# Side-chain substitutions in a minibinder against a MarR family regulator

The target was a MarR family transcriptional regulator from Roseobacteraceae, possibly a single domain of the full protein. Its binding site was mostly helical, with a charged patch toward the N-terminus and a largely hydrophobic surface toward the C-terminus.

Target sequence: MIPIREALQVTGLTEQQWRLLRVLEEFGPQDATKLAERASLLMPSQTRIVQNLSEKGYVTRRTNPEDRRRQVVSITAAGHQVLVKNAPKAREISDEVAAALGEEKVKMLVSILDDIIHM

The binder was a 76-residue protein with four helices.

Starting sequence: SRRREFRRLARLAKRAVRAWQRGADDRDAREFRRAFLEFLERTGRLRRYGALLFSQPPLQAGVIGAFIFVAIVLSQ

In silico complex, binder last:
């Protein structure tokens, strides 16, 4: 089972909504265009998702006073809390990745990274 | 320079992979992910990889991002 799946079920959020919140958590306030780009959403989808998350109290929108058509989207304390409370545990993710990749692939990855570091 | 940028990203990626191996916190993974996402943005690859990296918790995104980074470097 993909760890984020449980978080989506418990919170009632879609994967796209969760992803948009994660971008805001990582990068801070974003204008709507950059947010859509970073979250890999078309602008109509971004607009709809921001509205839905705003209604839930997880994000806010602020109009840029110098360009009224541009909006800046920010995550709220409540939005941050829903991510923190429902984040998949790091151990569970590590175990699933280790099982899928195997020790040999990780060893090869580190070896190649070392080659790049010293080239 | 490209070589200097690749070395910096590789150091960050290696720290992210090591943190994942140790079960450590996600600070190194987040640092690599941010640097790598900025790199993907500058090179026109953000649409292809951004959603994948943000759909994962930071430690797993660090390992996945490291594989993607190596694949990009080897394709040069």
């Amino acid at each position: 089972m993909i760890p984020i799946r449980e978080a989506l079920q418990v919170t009632g959020l879609t994967e796209q909504q969760w992803r948009l919140l994660r971008v805001l958590e990582e990068f801070g306030p974003q204008d709507a265009t950059k947010l859509a780009e970073r979250a890999s959403l078309l602008m109509p989808s971004q607009t709809r998702i921001v509205q839905n998350l705003s209604e839930k109290g997880y994000v806010t929108r602020r109009t840029n006073p110098e360009d009224r058509r541009r909006q800046v989207v920010s995550i709220t304390a409540a939005g941050h809390q829903v991510l923190v409370k429902n984040a998949p545990k790091a151990r569970e993710i590590s175990d699933e990745v280790a099982a899928a990749l195997g020790e040999e692939k990780v060893k090869m990855l580190v070896s190649i990274l070392d080659d790049i570091i010293h080239m | 320079s490209r070589r200097r940028e690749f070395r910096r990203l590789a150091r960050l990626a290696k720290r992210a992979v090591r943190a994942w191996q140790r079960g450590a916190d996600d600070r190194d993974a987040r640092e690599f992910r941010r640097a790598f996402l900025e790199f993907l943005e500058r090179t026109g690859r953000l649409r292809r990889y951004g959603a994948l990296l943000f759909s994962q918790p930071p430690l797993q995104a660090g390992v996945i991002g490291a594989f993607i980074f190596v694949a990009i470097v080897l394709s040069q």

Binder helices 1 and 4 lay against the hydrophobic surface, which included target V97, L109, L113 and I117. Helices 2 and 3 faced the charged patch around target R22, E26 and R38. All structures and outcomes here came from a predictive model, and binding was never measured. Each design was made from, and compared with, the best one so far, called the working design. Substitutions always refer to the binder.

## Design 1: R11K

R11K exchanged one long, positive side chain for another in helix 1, where the arginine rested against target I117. The substitution was predicted to be tolerated, with no clear gain, and the starting sequence remained the working design. Lysine also touched I117, suggesting that either aliphatic stem could supply this contact.

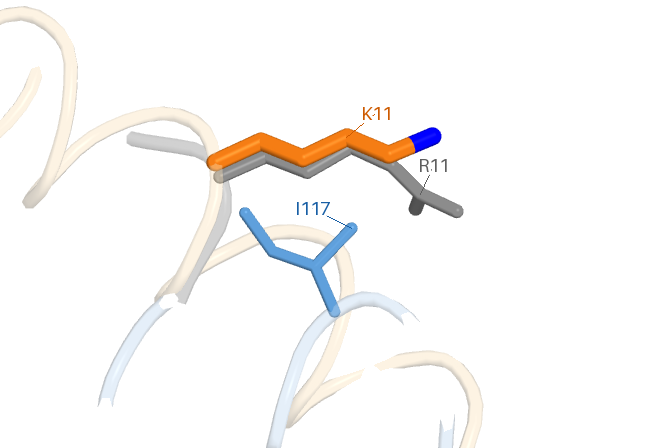
R11K beside target I117, with the old side chain in gray, the new one in orange and the target in blue. Throughout, dashed lines are the polar contacts of just the one model drawn; some don't hold up in repeat predictions, and the text doesn't count them.

## Design 2: A10W+R33W

A10W+R33W introduced two tryptophans. In helix 1, A10 sat against target I116 and I117; in helix 2, R33 formed a salt bridge with target E26, close to the like-charged target R22.

Computed binding went down sharply, and the pair was discarded. The model could not place the binder with confidence, so no new contacts could be read. Tryptophan may have been too large for the space at position 10, although the loss of the arginine could also have mattered.

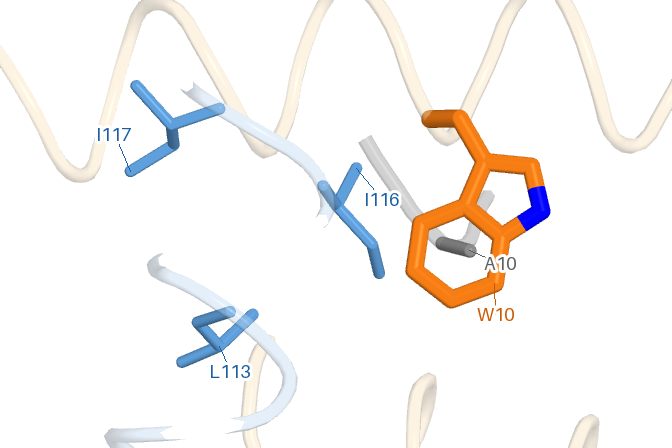
A10W with target L113, I116 and I117.

## Design 3: P57E

P57E put a negative charge in the loop before helix 4, where proline had touched target P88 and I93. By the model, this binder was far more likely to bind, and it became the working design.

The glutamate formed a salt bridge with target R22 while lying against target A87 and P88. The neighboring binder residue, Q56, gained a backbone hydrogen bond to that arginine, though binder E41 lost its salt bridge to target K34. Giving R22 an oppositely charged partner probably accounted for much of the gain.

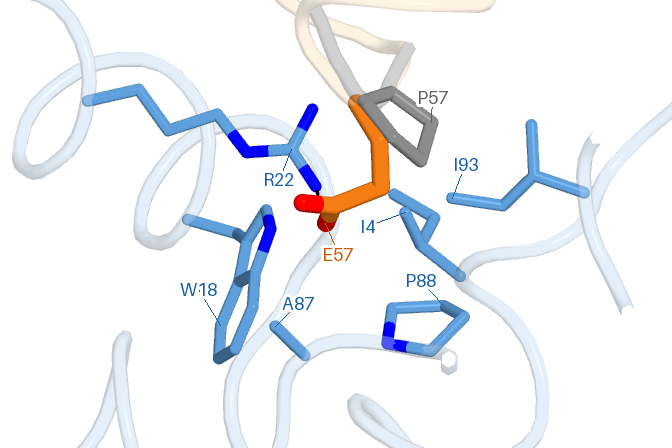
P57E among target I4, W18, R22, A87, P88 and I93.

## Design 4: F54L

F54L shortened a helix 3 side chain whose ring reached target R19, R22, V23, E26 and F27. It was predicted to impair binding and was not kept. Of those partners, leucine retained only R19 and V23. Hydrophobic character alone seemed insufficient here, perhaps because a broad ring was needed to span the surface out to target F27.

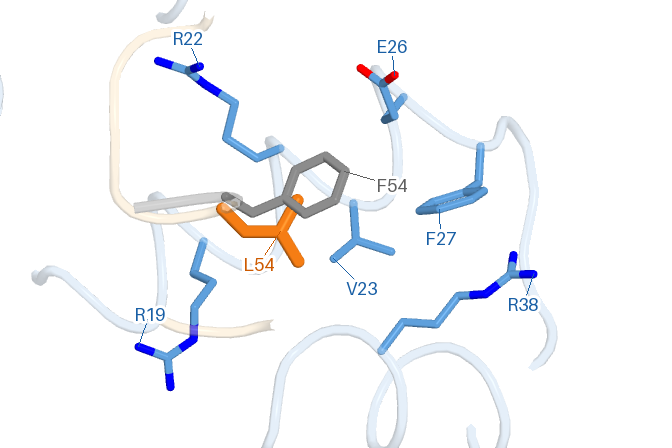
F54L with target R19, R22, V23, E26, F27 and R38.

## Design 5: A13F+F67W

A13F+F67W enlarged two hydrophobic residues: A13 in helix 1, which touched target L113, and F67 in helix 4, which met target L101, K105 and L109. The pair was predicted to be severely damaging and was dropped. No reliable arrangement of the complex emerged. Overcrowding between closely fitted helices was a plausible cause, but neither substitution was tested alone.

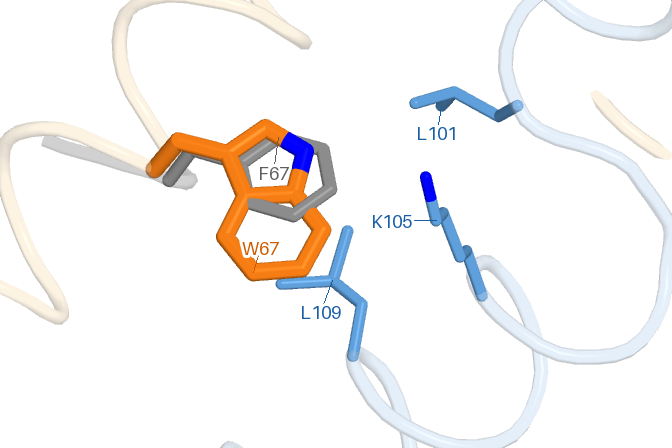
F67W with target L101, K105 and L109.

## Design 6: S55K+Q60V

S55K+Q60V altered the loop and helix 4. S55 had hydrogen-bonded to target E15 and, through the backbone, to target R22, while Q60 only grazed target P3, I93 and V97. Computed binding went up, and both substitutions entered the working design.

Lysine formed a salt bridge with target E15, and valine settled against target I93 and V97. Each suited its surroundings, with charge meeting opposite charge and a nonpolar group meeting a nonpolar patch, so either or both could have helped.

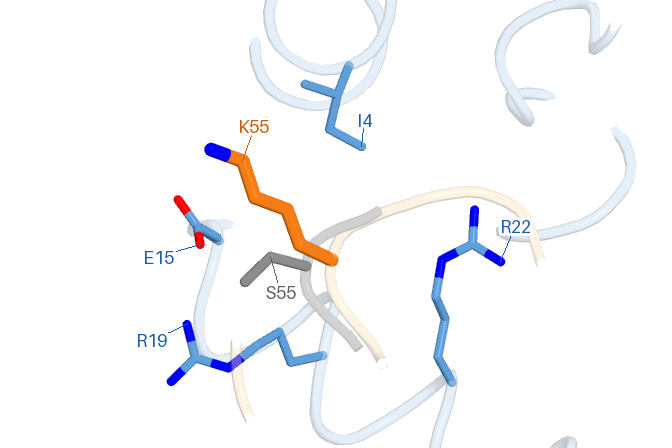
S55K with target I4, E15, R19 and R22.

## Design 7: F54N+V63L

F54N+V63L replaced the ring lying across target R22, V23, E26 and F27, together with a helix 4 valine in marginal contact with target L101 and L109. The resulting binder was much less likely to bind, by the model, and was set aside.

Asparagine kept only V23 of the ring's partners and hydrogen-bonded to the backbone of target R38; leucine reached target V97. The new hydrogen bond probably could not repay the lost aromatic packing, although V63L may have shared the blame.

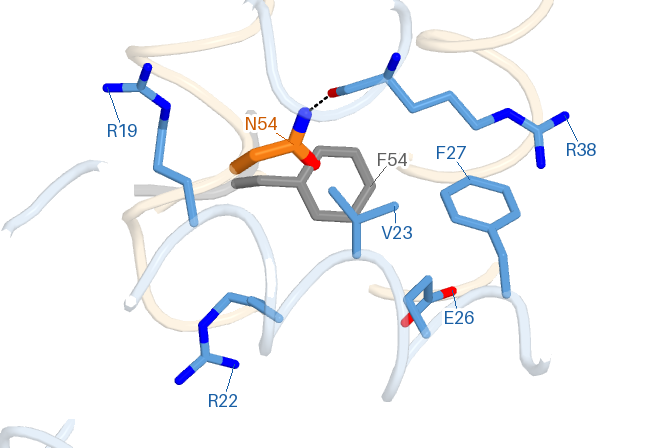
F54N with target R19, R22, V23, E26, F27 and R38.

## Design 8: F54K

F54K placed a flexible, positive side chain where phenylalanine covered target R22, V23, E26 and F27. This was predicted to impair binding greatly, so F54 stayed.

Lysine touched target V23, R38 and A39 and hydrogen-bonded to the R38 backbone. Meanwhile, binder R30 and R34 lost their salt bridges to target E26. Like leucine and asparagine, lysine failed to pack against target R22, E26 and F27, pointing to the ring's coverage as the feature that mattered.

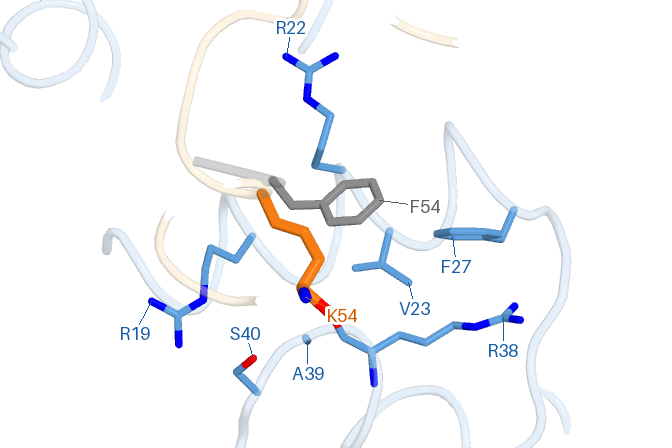
F54K with target R19, R22, V23, F27, R38, A39 and S40.

## Design 9: E57I

E57I substituted a hydrophobic residue for the loop glutamate, which paired with target R22 and touched target P88 and I93. Computed binding fell, and the working design kept E57. Isoleucine lay against target P88, A90 and I93 but could form no salt bridge. Since glutamate outperformed both proline and isoleucine, its charge appeared more valuable here than nonpolar contact.

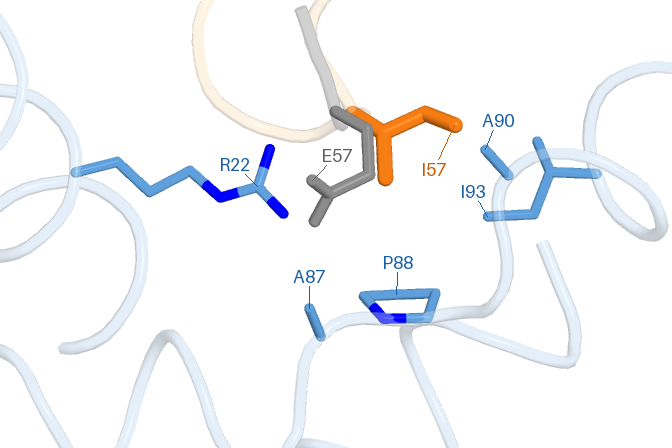
E57I with target R22, A87, P88, A90 and I93.

## Design 10: A13M+W20H

A13M+W20H changed two positions in helix 1. A13 touched target L113, while W20 hydrogen-bonded to target S94 and lay across target S94, V97, A98 and V106. The combination was predicted to be highly damaging and was not carried forward. The binder's position became too uncertain to assign contacts. Added bulk at position 13, or a smaller and more polar ring at position 20, might have disturbed the fit.

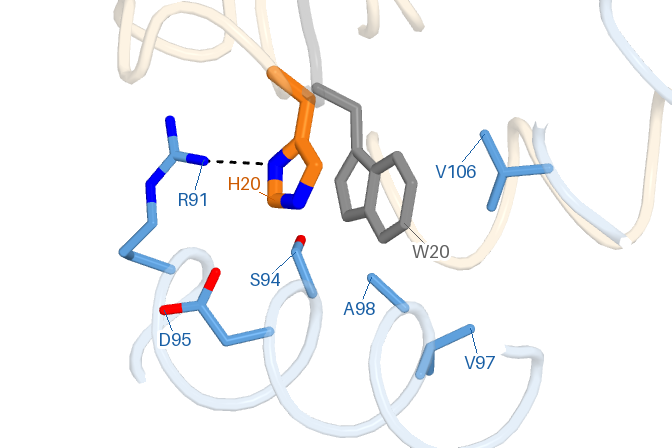
W20H with target R91, S94, D95, V97, A98 and V106.

## Design 11: R33Y

R33Y exchanged a helix 2 arginine, salt-bridged to target E26, for a neutral aromatic residue. By the model, the binder became less likely to bind, and the arginine was retained.

Tyrosine rested on target E26 and hydrogen-bonded to target R22, while the salt bridge between binder E57 and R22 disappeared. The likely cost was therefore lost charge pairing, both at the substituted position and in the loop.

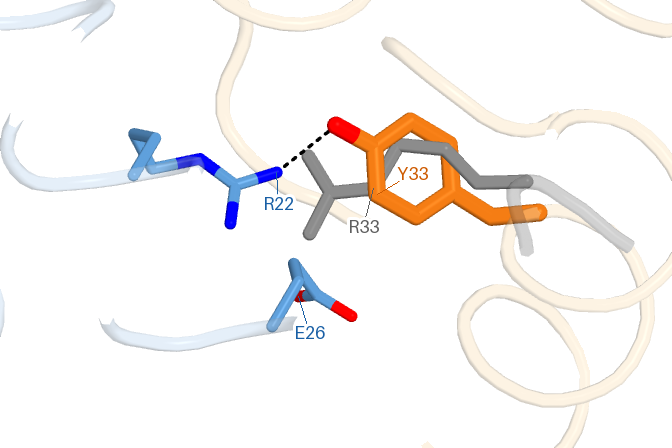
R33Y with target R22 and E26.

## Design 12: W20F

W20F put a smaller aromatic ring in place of the tryptophan that hydrogen-bonded to target S94 and also met target V97, A98 and V106. Computed binding stayed about level, leaving the working design unchanged.

Phenylalanine still touched target S94, V97 and A98, and binder V17 gained contact with target V110. The hydrogen bond and the reach to V106 thus seemed dispensable when a hydrophobic ring remained.

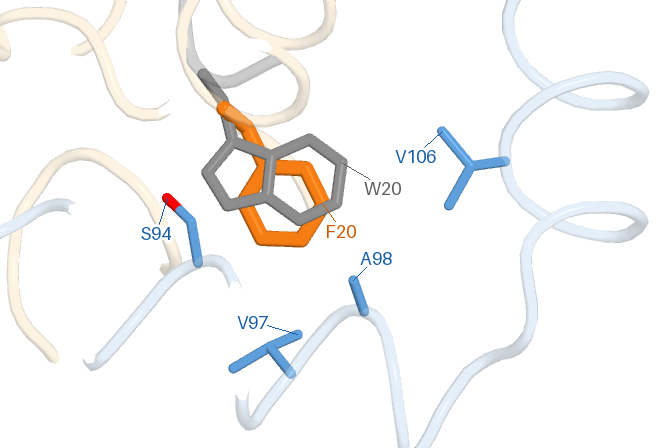
W20F with target S94, V97, A98 and V106.

## Design 13: A51P+K55S

A51P+K55S introduced proline into helix 3 and restored the original loop serine. A51 had touched target R19 and made a backbone hydrogen bond to target S40; K55 had paired with target E15. Together the substitutions were predicted to impair binding severely, and neither was kept.

Proline contacted R19 and S40 without the hydrogen bond, consistent with its lack of an amide hydrogen. Serine only brushed target I4 and E15. Both lost polar interactions probably counted, and proline may also have strained the helix.

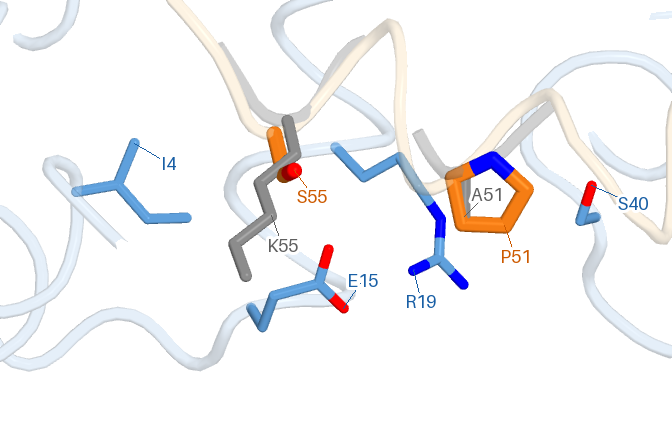
A51P+K55S with target I4, E15, R19 and S40.

## Design 14: R30Q+R47K

R30Q+R47K replaced two arginines. R30 in helix 2 formed salt bridges with target E25 and E26, and R47 in helix 3 hydrogen-bonded to the backbone of target L41. Computed binding dropped steeply, so both arginines stayed.

Glutamine scarcely reached target E26, and lysine made only glancing contact with target S40. Removing a positive charge beside two glutamates was a likely penalty, though the seemingly conservative R47K also gave up a hydrogen bond.

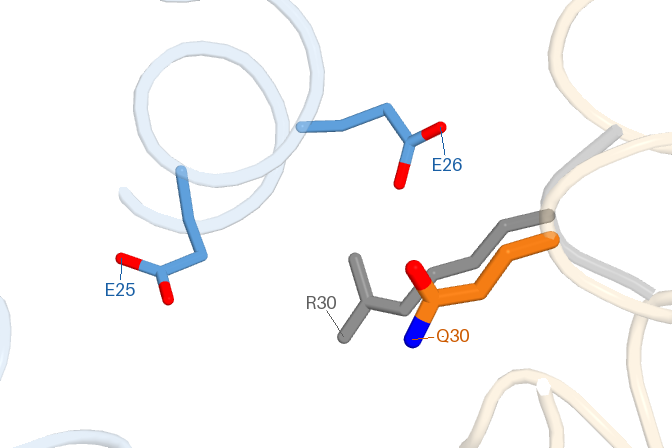
R30Q with target E25 and E26.

## Design 15: G65A

G65A added a methyl group in helix 4, at a glycine with no consistent target contact. The substitution was predicted to be advantageous and joined the working design. Alanine made no consistent contact either, so the interface did not explain the gain. It favors helical structure more than glycine does and may have steadied helix 4.

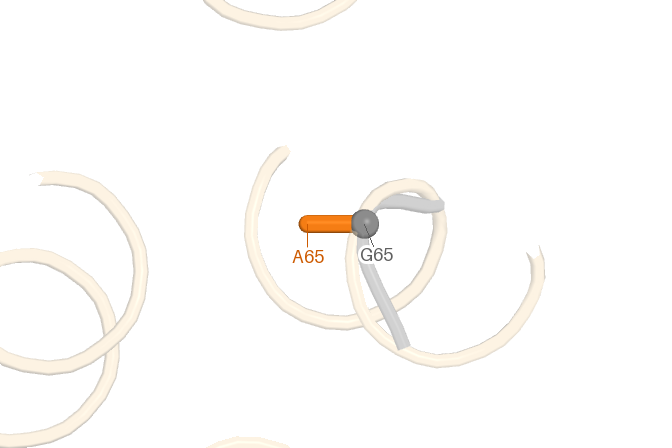
G65A, with no target residue near enough to be drawn.

## Design 16: A13M+Q56N

A13M+Q56N lengthened the helix 1 residue facing target L113 and shortened a loop residue touching target I2. This binder was far less likely to bind, by the model, and was rejected.

Methionine still met L113, while asparagine traded I2 for a backbone hydrogen bond to target R22. Along helix 1, binder R3, K14 and V17 lost contact with target M119, I117 and L109, respectively. That pattern suggested methionine had wedged the helix outward, although Q56N could not be excluded as a cause.

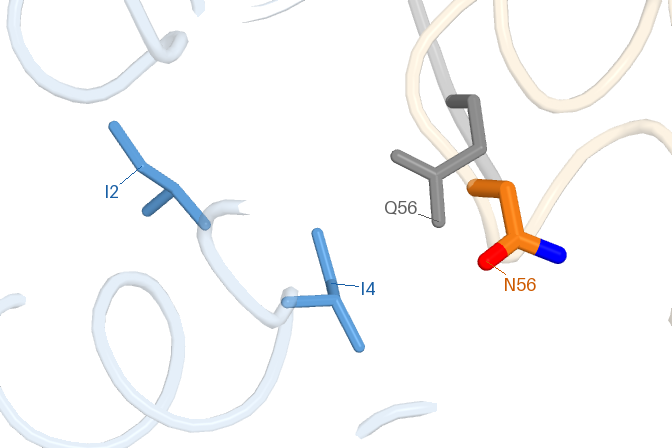
Q56N with target I2 and I4.

## Design 17: L46Q+V60F

L46Q+V60F changed a helix 3 leucine beside target E37 and the helix 4 valine against target I93 and V97. The pair was predicted to be tolerated but offered no clear advantage, and it was not adopted.

Glutamine kept the E37 contact. Phenylalanine met target S94, V97 and A98, while binder W20 lost its hydrogen bond and packing with S94. The larger ring may simply have taken over surface that was already covered.

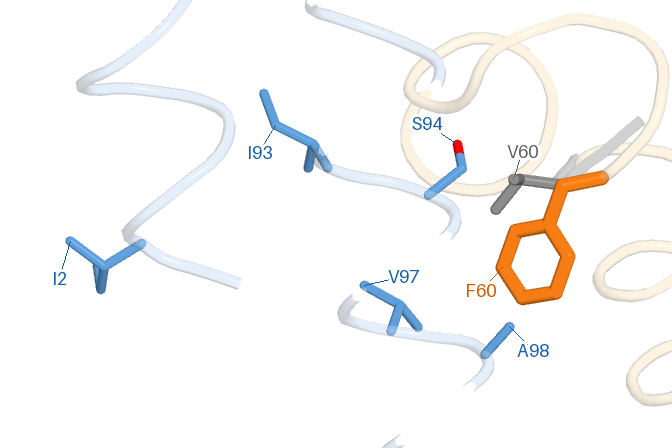
V60F with target I2, I93, S94, V97 and A98.

## The resulting binder

The best design overall was design 15, carrying S55K+P57E+Q60V+G65A. By the model, it was far more likely to bind than the starting design, and its interface was predicted with confidence.

Final sequence: SRRREFRRLARLAKRAVRAWQRGADDRDAREFRRAFLEFLERTGRLRRYGALLFKQEPLVAGVIAAFIFVAIVLSQ

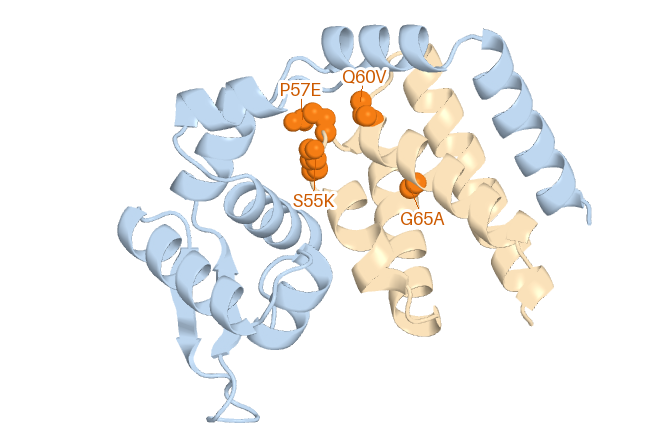
The whole final complex, with the target in pale blue, the binder in pale orange and side chains that differ from the start as orange spheres.

## What the target wants from a binder

At the charged patch, the predictions favored complementary charges around an aromatic anchor. Single substitutions supported phenylalanine at binder position 54, spanning target R22, V23, E26 and F27; glutamate at 57, paired with target R22; and arginine at 33, paired with target E26. Evidence for lysine at 55, opposite target E15, and arginine at 30, opposite target E25 and E26, came only from paired substitutions.

On the hydrophobic surface, the predictions favored a close nonpolar fit: alanines at binder positions 10 and 13, tryptophan or phenylalanine at 20, and a hydrophobic residue at 60. Binder A66, F67, F69, V70 and V73 completed this face, though none was varied alone. Away from the target, alanine was preferred to glycine at 65.

The clearest changes to avoid were removing the ring at 54 and neutralizing 33 or 57. Every design with added bulk at 10 or 13 also fared far worse in the model, as did those with histidine at 20, lysine at 47, proline at 51 or tryptophan at 67. Each of these carried a second substitution, so their individual costs remained uncertain.